# Minibinder replacements against a VapC family toxin

The target was a type II toxin-antitoxin system VapC family toxin from an Alphaproteobacteria bacterium.

Target sequence: MRLLIDSHAFLWWSEASAALGATARTAIANPTSEILVSVAGLWELTIKQSLGRLSLPDDLEVMMANQGFSVLPITFVHLRQLGTLPRRNHRDPFDRMMIAQALAEGIPIATGDPIFAAYGVQIIW

Starting binder sequence: QPETPRERFQRELRELQRAEQLMIEDAIENARRQGGGEEAREELRLFMEQFPEFFRRKFEELLEEFRRAQQ

Computed backbone of the complex, before any changes:
Amino acid sequence: MRLLIDSHAFLWWSEASAALGATARTAIANPTSEILVSVAGLWELTIKQSLGRLSLPDDLEVMMANQGFSVLPITFVHLRQLGTLPRRNHRDPFDRMMIAQALAEGIPIATGDPIFAAYGVQIIW
Amino acid sequence: QPETPRERFQRELRELQRAEQLMIEDAIENARRQGGGEEAREELRLFMEQFPEFFRRKFEELLEEFRRAQQ
């Protein structure tokens, strides 16, 4: 199955953290899964790293390739989908882009954040 | 009738510009809803510094698609 993972799920997987949901961990570990890491999620993580709020591997793309993860770029189809999202009290631009990507691709997302389901995204946690 | 390459380019450009406006508005409003604390302001500042390059790259992709459609 194709599975998008959000910023926190990615970090917790990379750290082998118990904070990662059990169903998400099983899905990510399944060798038949195609794991996609959003450019929007990576963008958010690099901002936080620049501010000293977290650390990422020096060669993130190599680390992801070694784990069999693919980068999901932001495409024009995703940008169009973003324009369709309702304007809610939730306005996190990275979350909203990943929501748009999951909707446009028709795939679930591994996230512990219930707000994704409020937009109609299937969650795996 | 089928959309011409020029019509598709114009439509996609409007869609790109709308998405750009939404992303900027969302980032600003998200920072405001977090109470404007130091963490939120710093994240917004870095986002706003990096956002023009993201848009520039997407525009170049759109322009390249248009050029190919005219061949």

All structures and binding outcomes here were computational estimates, and none was measured.

Mutant 1. The starting binder, as the first lead, received alanine in place of Met23 and asparagine in place of Asp26, both in helix 1. Met23 had rested against target Leu82 and Met97, while Asp26 had touched target Pro93 and formed salt bridges with Arg91 and Arg96. The predicted hold on the target became much looser. No reliable pose emerged, so the cause could only be inferred: lost hydrophobic bulk, lost negative charge, or both.

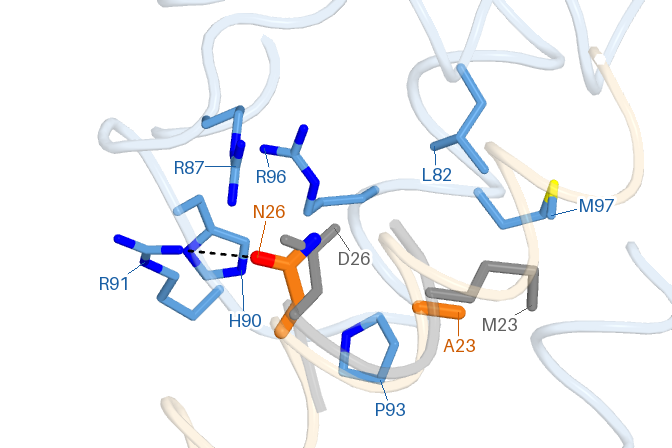
Binder Ala23 and Asn26 (orange) in place of methionine and aspartate (gray), with target residues including Leu82, Arg91, Arg96 and Met97 (blue). Here and below, any dashes link polar atoms that lie close in one sampled model; the text goes by what most predictions agree on, which may be fewer bonds.

Mutant 2. The binder took isoleucine in place of Asp26 and arginine in place of Glu42. Asp26 had paired with target Arg91 and Arg96; Glu42, in helix 2, had touched target Leu51 and paired with Arg53. Relative to the current lead, this mutant was predicted to bind far worse. It could not be placed with confidence. Both replacements removed acids facing target arginines, and binder Arg42 may have added repulsion.

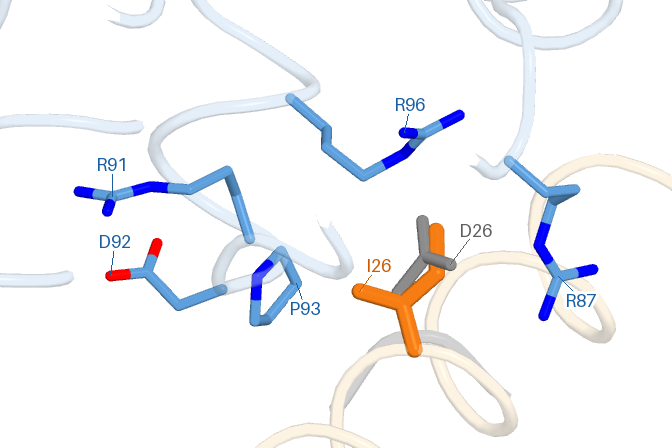
Isoleucine in place of binder Asp26, with target Arg87, Arg91, Pro93 and Arg96.

Mutant 3. The binder replacements were arginine in place of Gln17 and arginine in place of Lys58. Gln17, in helix 1, had no lasting target contact; Lys58, in helix 2, had hydrogen-bonded to the backbone of target Ile74 and leaned on Phe76. For predicted binding, the pair was very harmful. Arg58 only grazed those target residues. Binder Glu43 and Glu61 lost target Ile47 and Phe76, respectively, although binder Phe47 reached target Pro93. Poorer packing around Phe76 may have contributed.

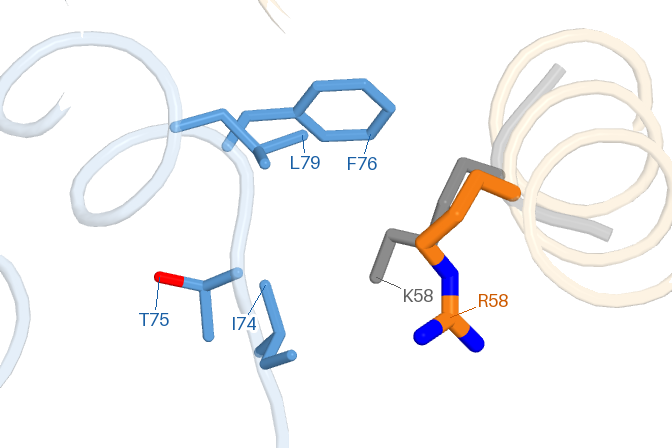
Arginine in place of binder Lys58, with target Ile74, Thr75, Phe76 and Leu79.

Mutant 4. This binder carried phenylalanine in place of Asp26 and methionine in place of Phe51. Asp26 had bridged to target Arg91 and Arg96, and Phe51, in helix 2, had just brushed target Trp43. The replacements left a weaker predicted binder. Phe26 lay against target Arg87 and Arg96, Met51 settled on target Trp43, and binder Arg33 lost its hydrogen bond to the backbone of target Asn89. The new packing apparently could not make up for the missing polar interactions.

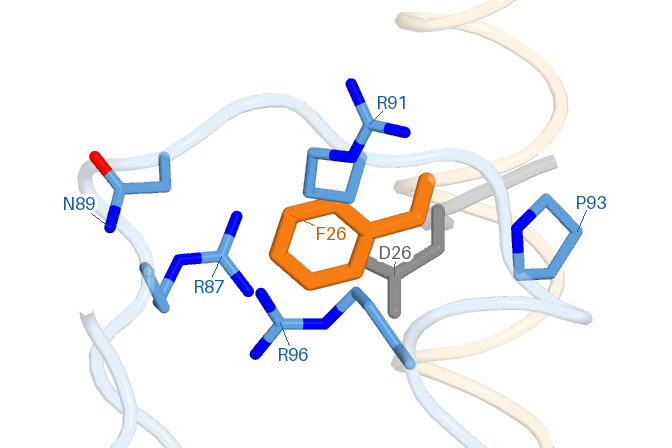
Phenylalanine in place of binder Asp26, with target Arg87, Asn89, Arg91 and Arg96.

Mutant 5. The binder received tryptophan in place of Arg11 and tyrosine in place of Glu61. Arg11, in helix 1, had sat near the like charge of target Arg80; Glu61, in helix 2, had touched target Phe76. With these replacements, computed binding weakened sharply. Trp11 lay against Arg80 and Tyr61 against Phe76, but binder Glu15 lost its salt bridge to target Arg80. That loss may have mattered, though the contacts did not fully explain so large a drop.

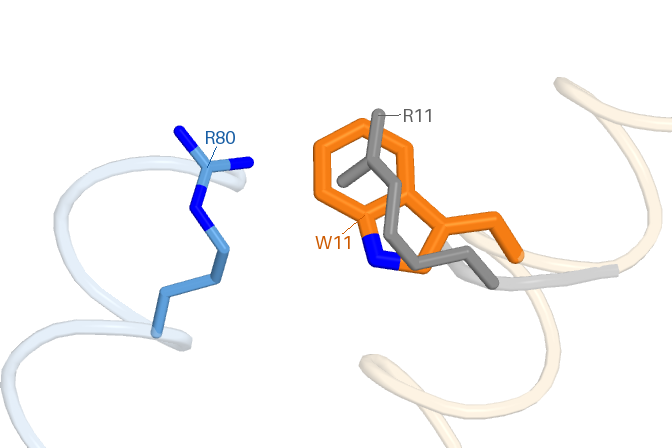
Tryptophan in place of binder Arg11, with target Arg80.

Mutant 6. The binder took tyrosine in place of Glu12 and tryptophan in place of Phe47. Glu12, in helix 1, had made no consistent contact; Phe47, in helix 2, had nestled against target Trp43 and Phe94. The modelled hold became looser. Tyr12 reached target Phe76, and Trp47 added target Ile47 to the old contacts. However, binder Asp26, Glu43 and Glu61 lost target Pro93, Ile47 and Phe76, respectively. The larger rings may have displaced existing packing.

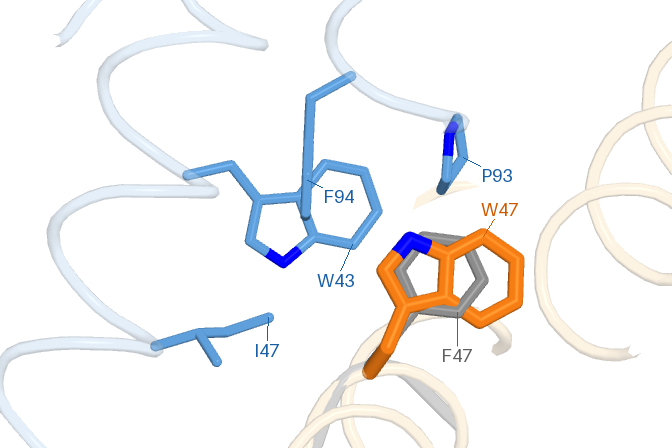
Tryptophan in place of binder Phe47, with target Trp43, Ile47, Pro93 and Phe94.

Mutant 7. The binder replacements were methionine in place of Glu12, which had no regular target partner, and alanine in place of Phe51, which had skimmed target Trp43. Relative to the current lead, the mutant was predicted to bind better, and both replacements were carried forward. Met12 met target Phe76, which binder Glu61 largely left, and Ala51 sat against target Trp43. A flexible nonpolar chain plausibly suited Phe76, and a methyl group may have fitted better beside Trp43; neither effect was isolated.

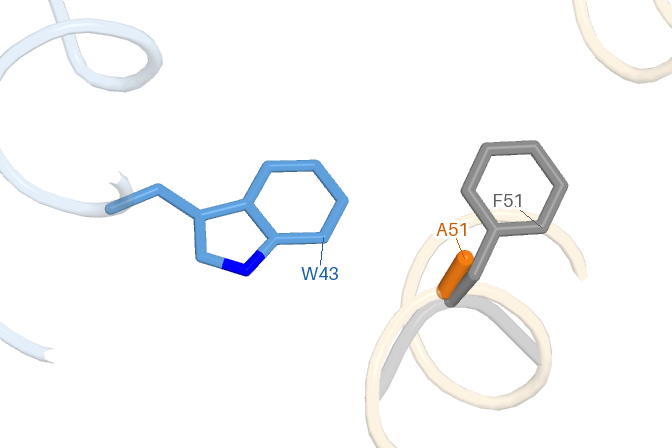
Alanine in place of binder Phe51, with target Trp43.

Mutant 8. The new lead received tryptophan in place of Asp26 and tryptophan in place of Glu39. In this lead, Asp26 had formed salt bridges with target Arg87, Arg91 and Arg96, and Glu39, in helix 2, with target Arg53. For predicted binding, the change was severely harmful. No dependable pose was found. Bulky neutral rings were probably poor substitutes for acids at these positively charged patches.

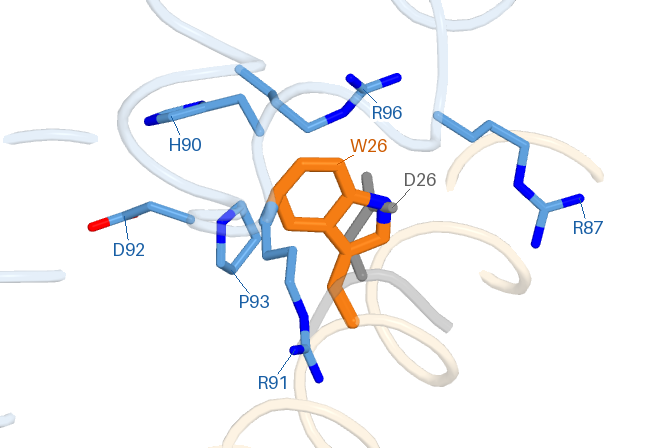
Tryptophan in place of binder Asp26, with target Arg87, Arg91, Pro93 and Arg96.

Mutant 9. This binder carried valine in place of Leu22 and methionine in place of Lys58. Leu22, in helix 1, had touched target Arg87; Lys58 had contacted target Phe76 and hydrogen-bonded to the Ile74 backbone. The replacements left an about equally good predicted binder, and the current lead was retained. Val22 met target Leu82, Met58 lay along target Phe76 and Leu79, and binder Ala27 reached target Pro93. Nonpolar contact may have offset the lost hydrogen bond.

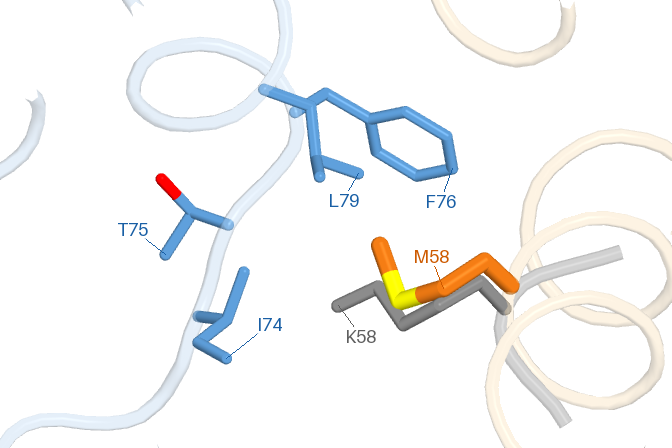
Methionine in place of binder Lys58, with target Ile74, Thr75, Phe76 and Leu79.

Mutant 10. The binder took methionine in place of Glu25 and serine in place of Asp26. Both helix 1 acids had paired with target Arg87, and Asp26 also with Arg91 and Arg96. With these replacements, predicted binding weakened. Met25 hardly reached Arg87, while Ser26 touched target Pro93 and hydrogen-bonded to the Arg91 backbone. Binder Asn30 lost target Pro93, and binder Arg33 lost target Asn89. A neutral hydrogen bond seemingly recovered only part of what the salt bridges had supplied.

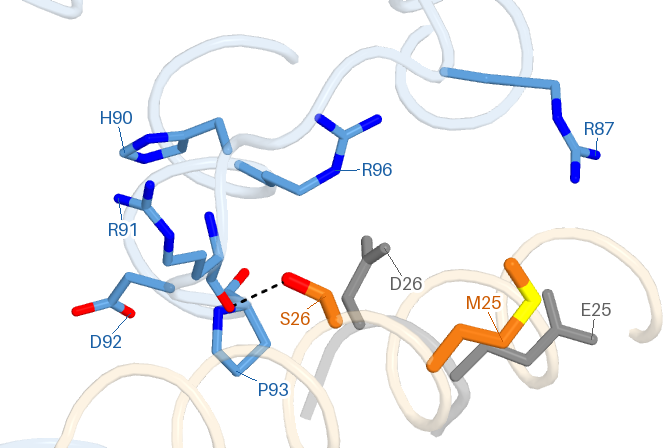
Methionine and serine in place of binder Glu25 and Asp26, with target Arg87, Arg91, Pro93 and Arg96.

Mutant 11. The binder received tyrosine in place of Asp26 and isoleucine in place of Phe54. Asp26 had engaged the target's arginine cluster, and Phe54, in helix 2, had rested on target Trp43 and Ile74. The computed hold became far looser. The binder shifted, neither new residue kept a stable target contact, and binder Leu16 and Asn30 lost packing too. Altering a likely anchor on each helix at once may have unseated it.

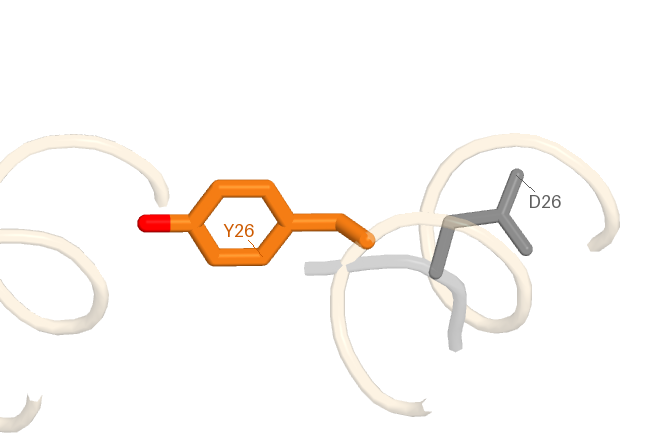
Tyrosine in place of binder Asp26, with the old binder laid onto the new pose and no target residue near enough to draw.

Mutant 12. The binder replacements were glutamate in place of Asp26, the partner of target Arg87, Arg91 and Arg96, and isoleucine in place of Leu62, which had touched target Phe76 from helix 2. Relative to the current lead, much worse binding was predicted. Ile62 kept its contact, but binder Leu16 lost target Phe76. Glu26 touched target Pro93 and Arg96 without forming salt bridges. This suggested that side-chain length mattered at position 26 as well as charge, though Ile62 may have shared the cost.

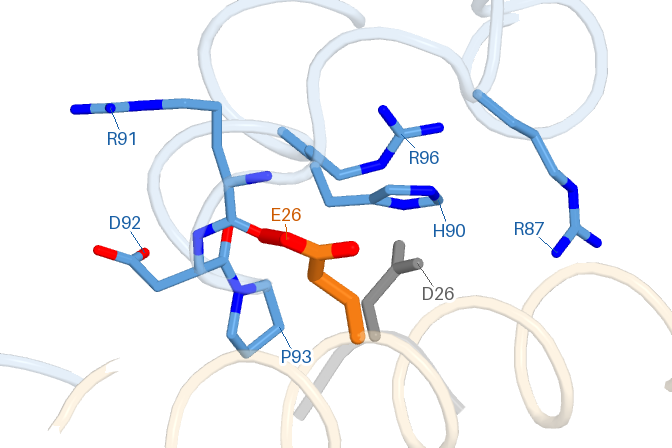
Glutamate in place of binder Asp26, with target Arg87, Arg91, Pro93 and Arg96.

Mutant 13. This binder carried arginine in place of Asp26 and tyrosine in place of Glu61. Asp26 had bridged to the target's arginines, whereas Glu61 had only glanced off target Phe76. For modelled binding, the pair was highly detrimental. The binder's position could not be established. A positive charge facing target Arg87, Arg91 and Arg96 was probably repelled, but the role of Tyr61 could not be separated.

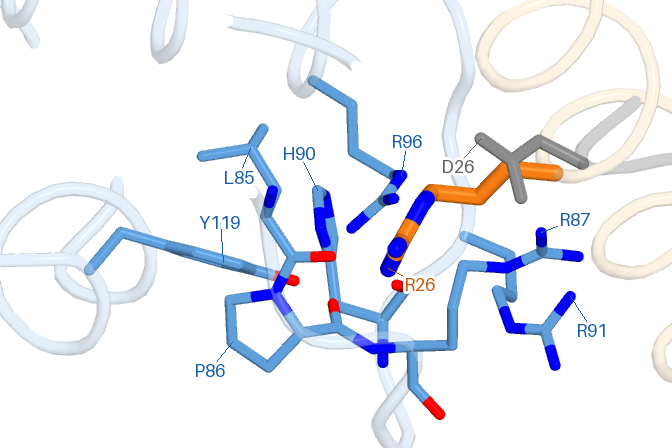
Arginine in place of binder Asp26, laid onto the earlier design's pose, with target Arg87, His90, Arg91 and Arg96.

Mutant 14. The binder took phenylalanine in place of Met23 and glutamine in place of Arg33, both in helix 1. Met23 had touched target Leu82 and Met97; Arg33 had hydrogen-bonded to the backbone of target Asn89, near the like charge of Arg91. The replacements left a stronger predicted binder, which became the current lead. Phe23 fitted against target Trp43, Pro93, Phe94 and Met97, while binder Phe47 exchanged target Trp43 for Pro93. Gln33 kept the hydrogen bond. Fuller hydrophobic packing, reduced repulsion, or both could have explained the gain.

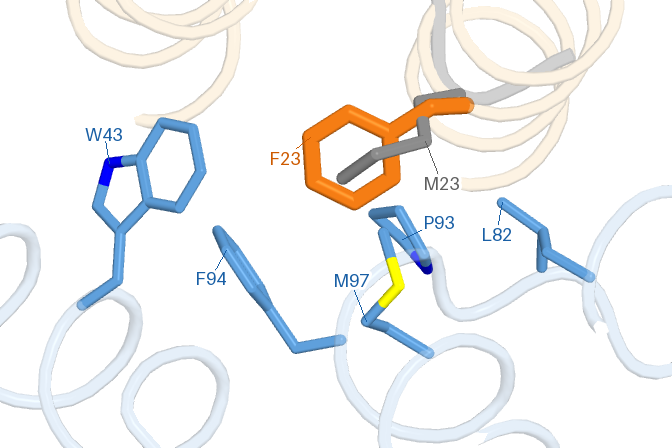
Phenylalanine in place of binder Met23, with target Trp43, Leu82, Pro93, Phe94 and Met97.

Mutant 15. The new lead received isoleucine in place of Ala19 and arginine in place of Phe55. The old residues had contacted target Leu79 from helices 1 and 2, respectively. With these replacements, predicted binding weakened greatly. No trustworthy pose was available to inspect. The branched isoleucine may have crowded a tight space, and arginine may have brought charge into a nonpolar one.

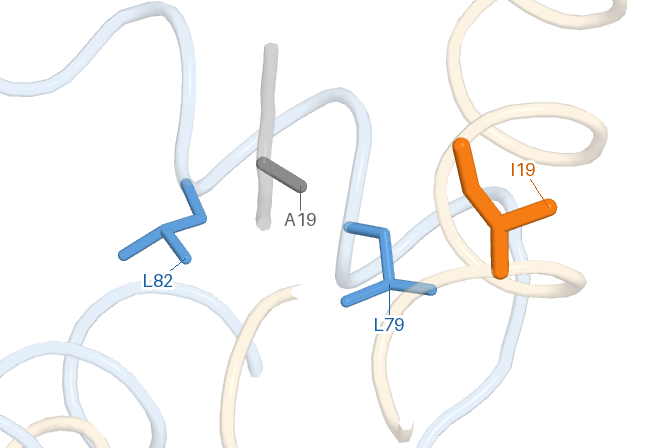
Isoleucine in place of binder Ala19, laid onto the earlier design's pose, with target Leu79 and Leu82.

Mutant 16. The binder replacements were alanine in place of Glu43 and glycine in place of Phe47, both in helix 2. Glu43 had lain against target Ile47 and Leu51 and paired with Lys48 and Arg53; Phe47 had touched target Pro93 and Phe94. The expected hold became much looser. Neither small residue maintained contact, and binder Lys58 lost target Leu79. Missing salt bridges and packing were the likely causes, and glycine may also have destabilized the helix.

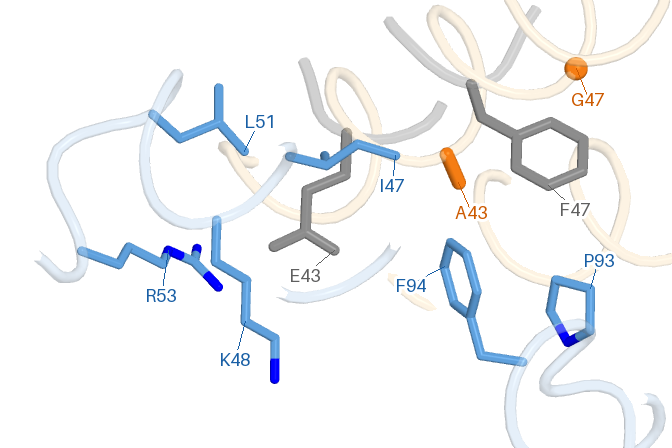
Alanine and glycine in place of binder Glu43 and Phe47, with target Ile47, Lys48, Leu51, Arg53, Pro93 and Phe94.

The best design overall was mutant 14, which differed from the start by Met12, Phe23, Gln33 and Ala51. It was predicted to bind far better than the starting binder, with a confidently modelled interface.

Final binder sequence: QPETPRERFQRMLRELQRAEQLFIEDAIENARQQGGGEEAREELRLFMEQAPEFFRRKFEELLEEFRRAQQ

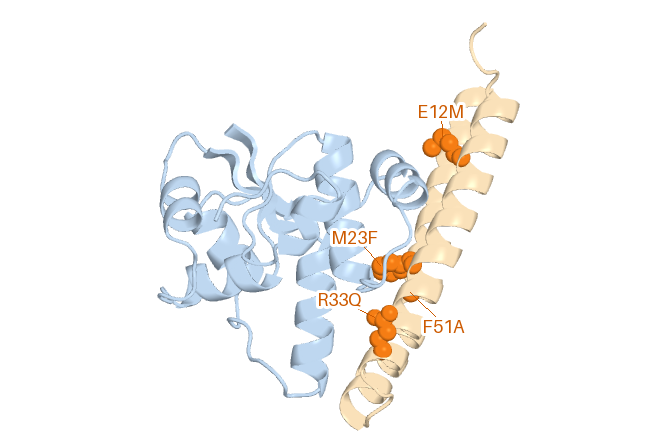
The whole final complex, with the target pale blue, the binder pale orange and side chains differing from the start as orange spheres.

The predictions favored acids opposite the target's basic patches: binder Asp26 facing target Arg91 and Arg96, and binder Glu39 and Glu43 facing the patch formed by target Lys48 and Arg53. Every mutant lacking Asp26 fared worse, even with glutamate there, although each also carried a second replacement. At binder position 33, neutral glutamine sufficed for the hydrogen bond to the target backbone.

They also favored nonpolar side chains sized to fit. Binder Phe23, Phe47 and Phe54, with the small Ala51, covered the target surface around Trp43, Pro93 and Phe94. Binder Met12, Leu16 and Leu62 gathered around target Phe76, and binder Ala19 and Phe55 met target Leu79. Position 58 accepted lysine or methionine, both of which kept contact with Phe76. Judging from paired replacements, the binder changes to avoid were removing those acids, enlarging or stripping Phe47, replacing Phe54 with isoleucine, adding bulk at 19 with charge at 55, and introducing tryptophan at 11, arginine at 58 or tyrosine at 61.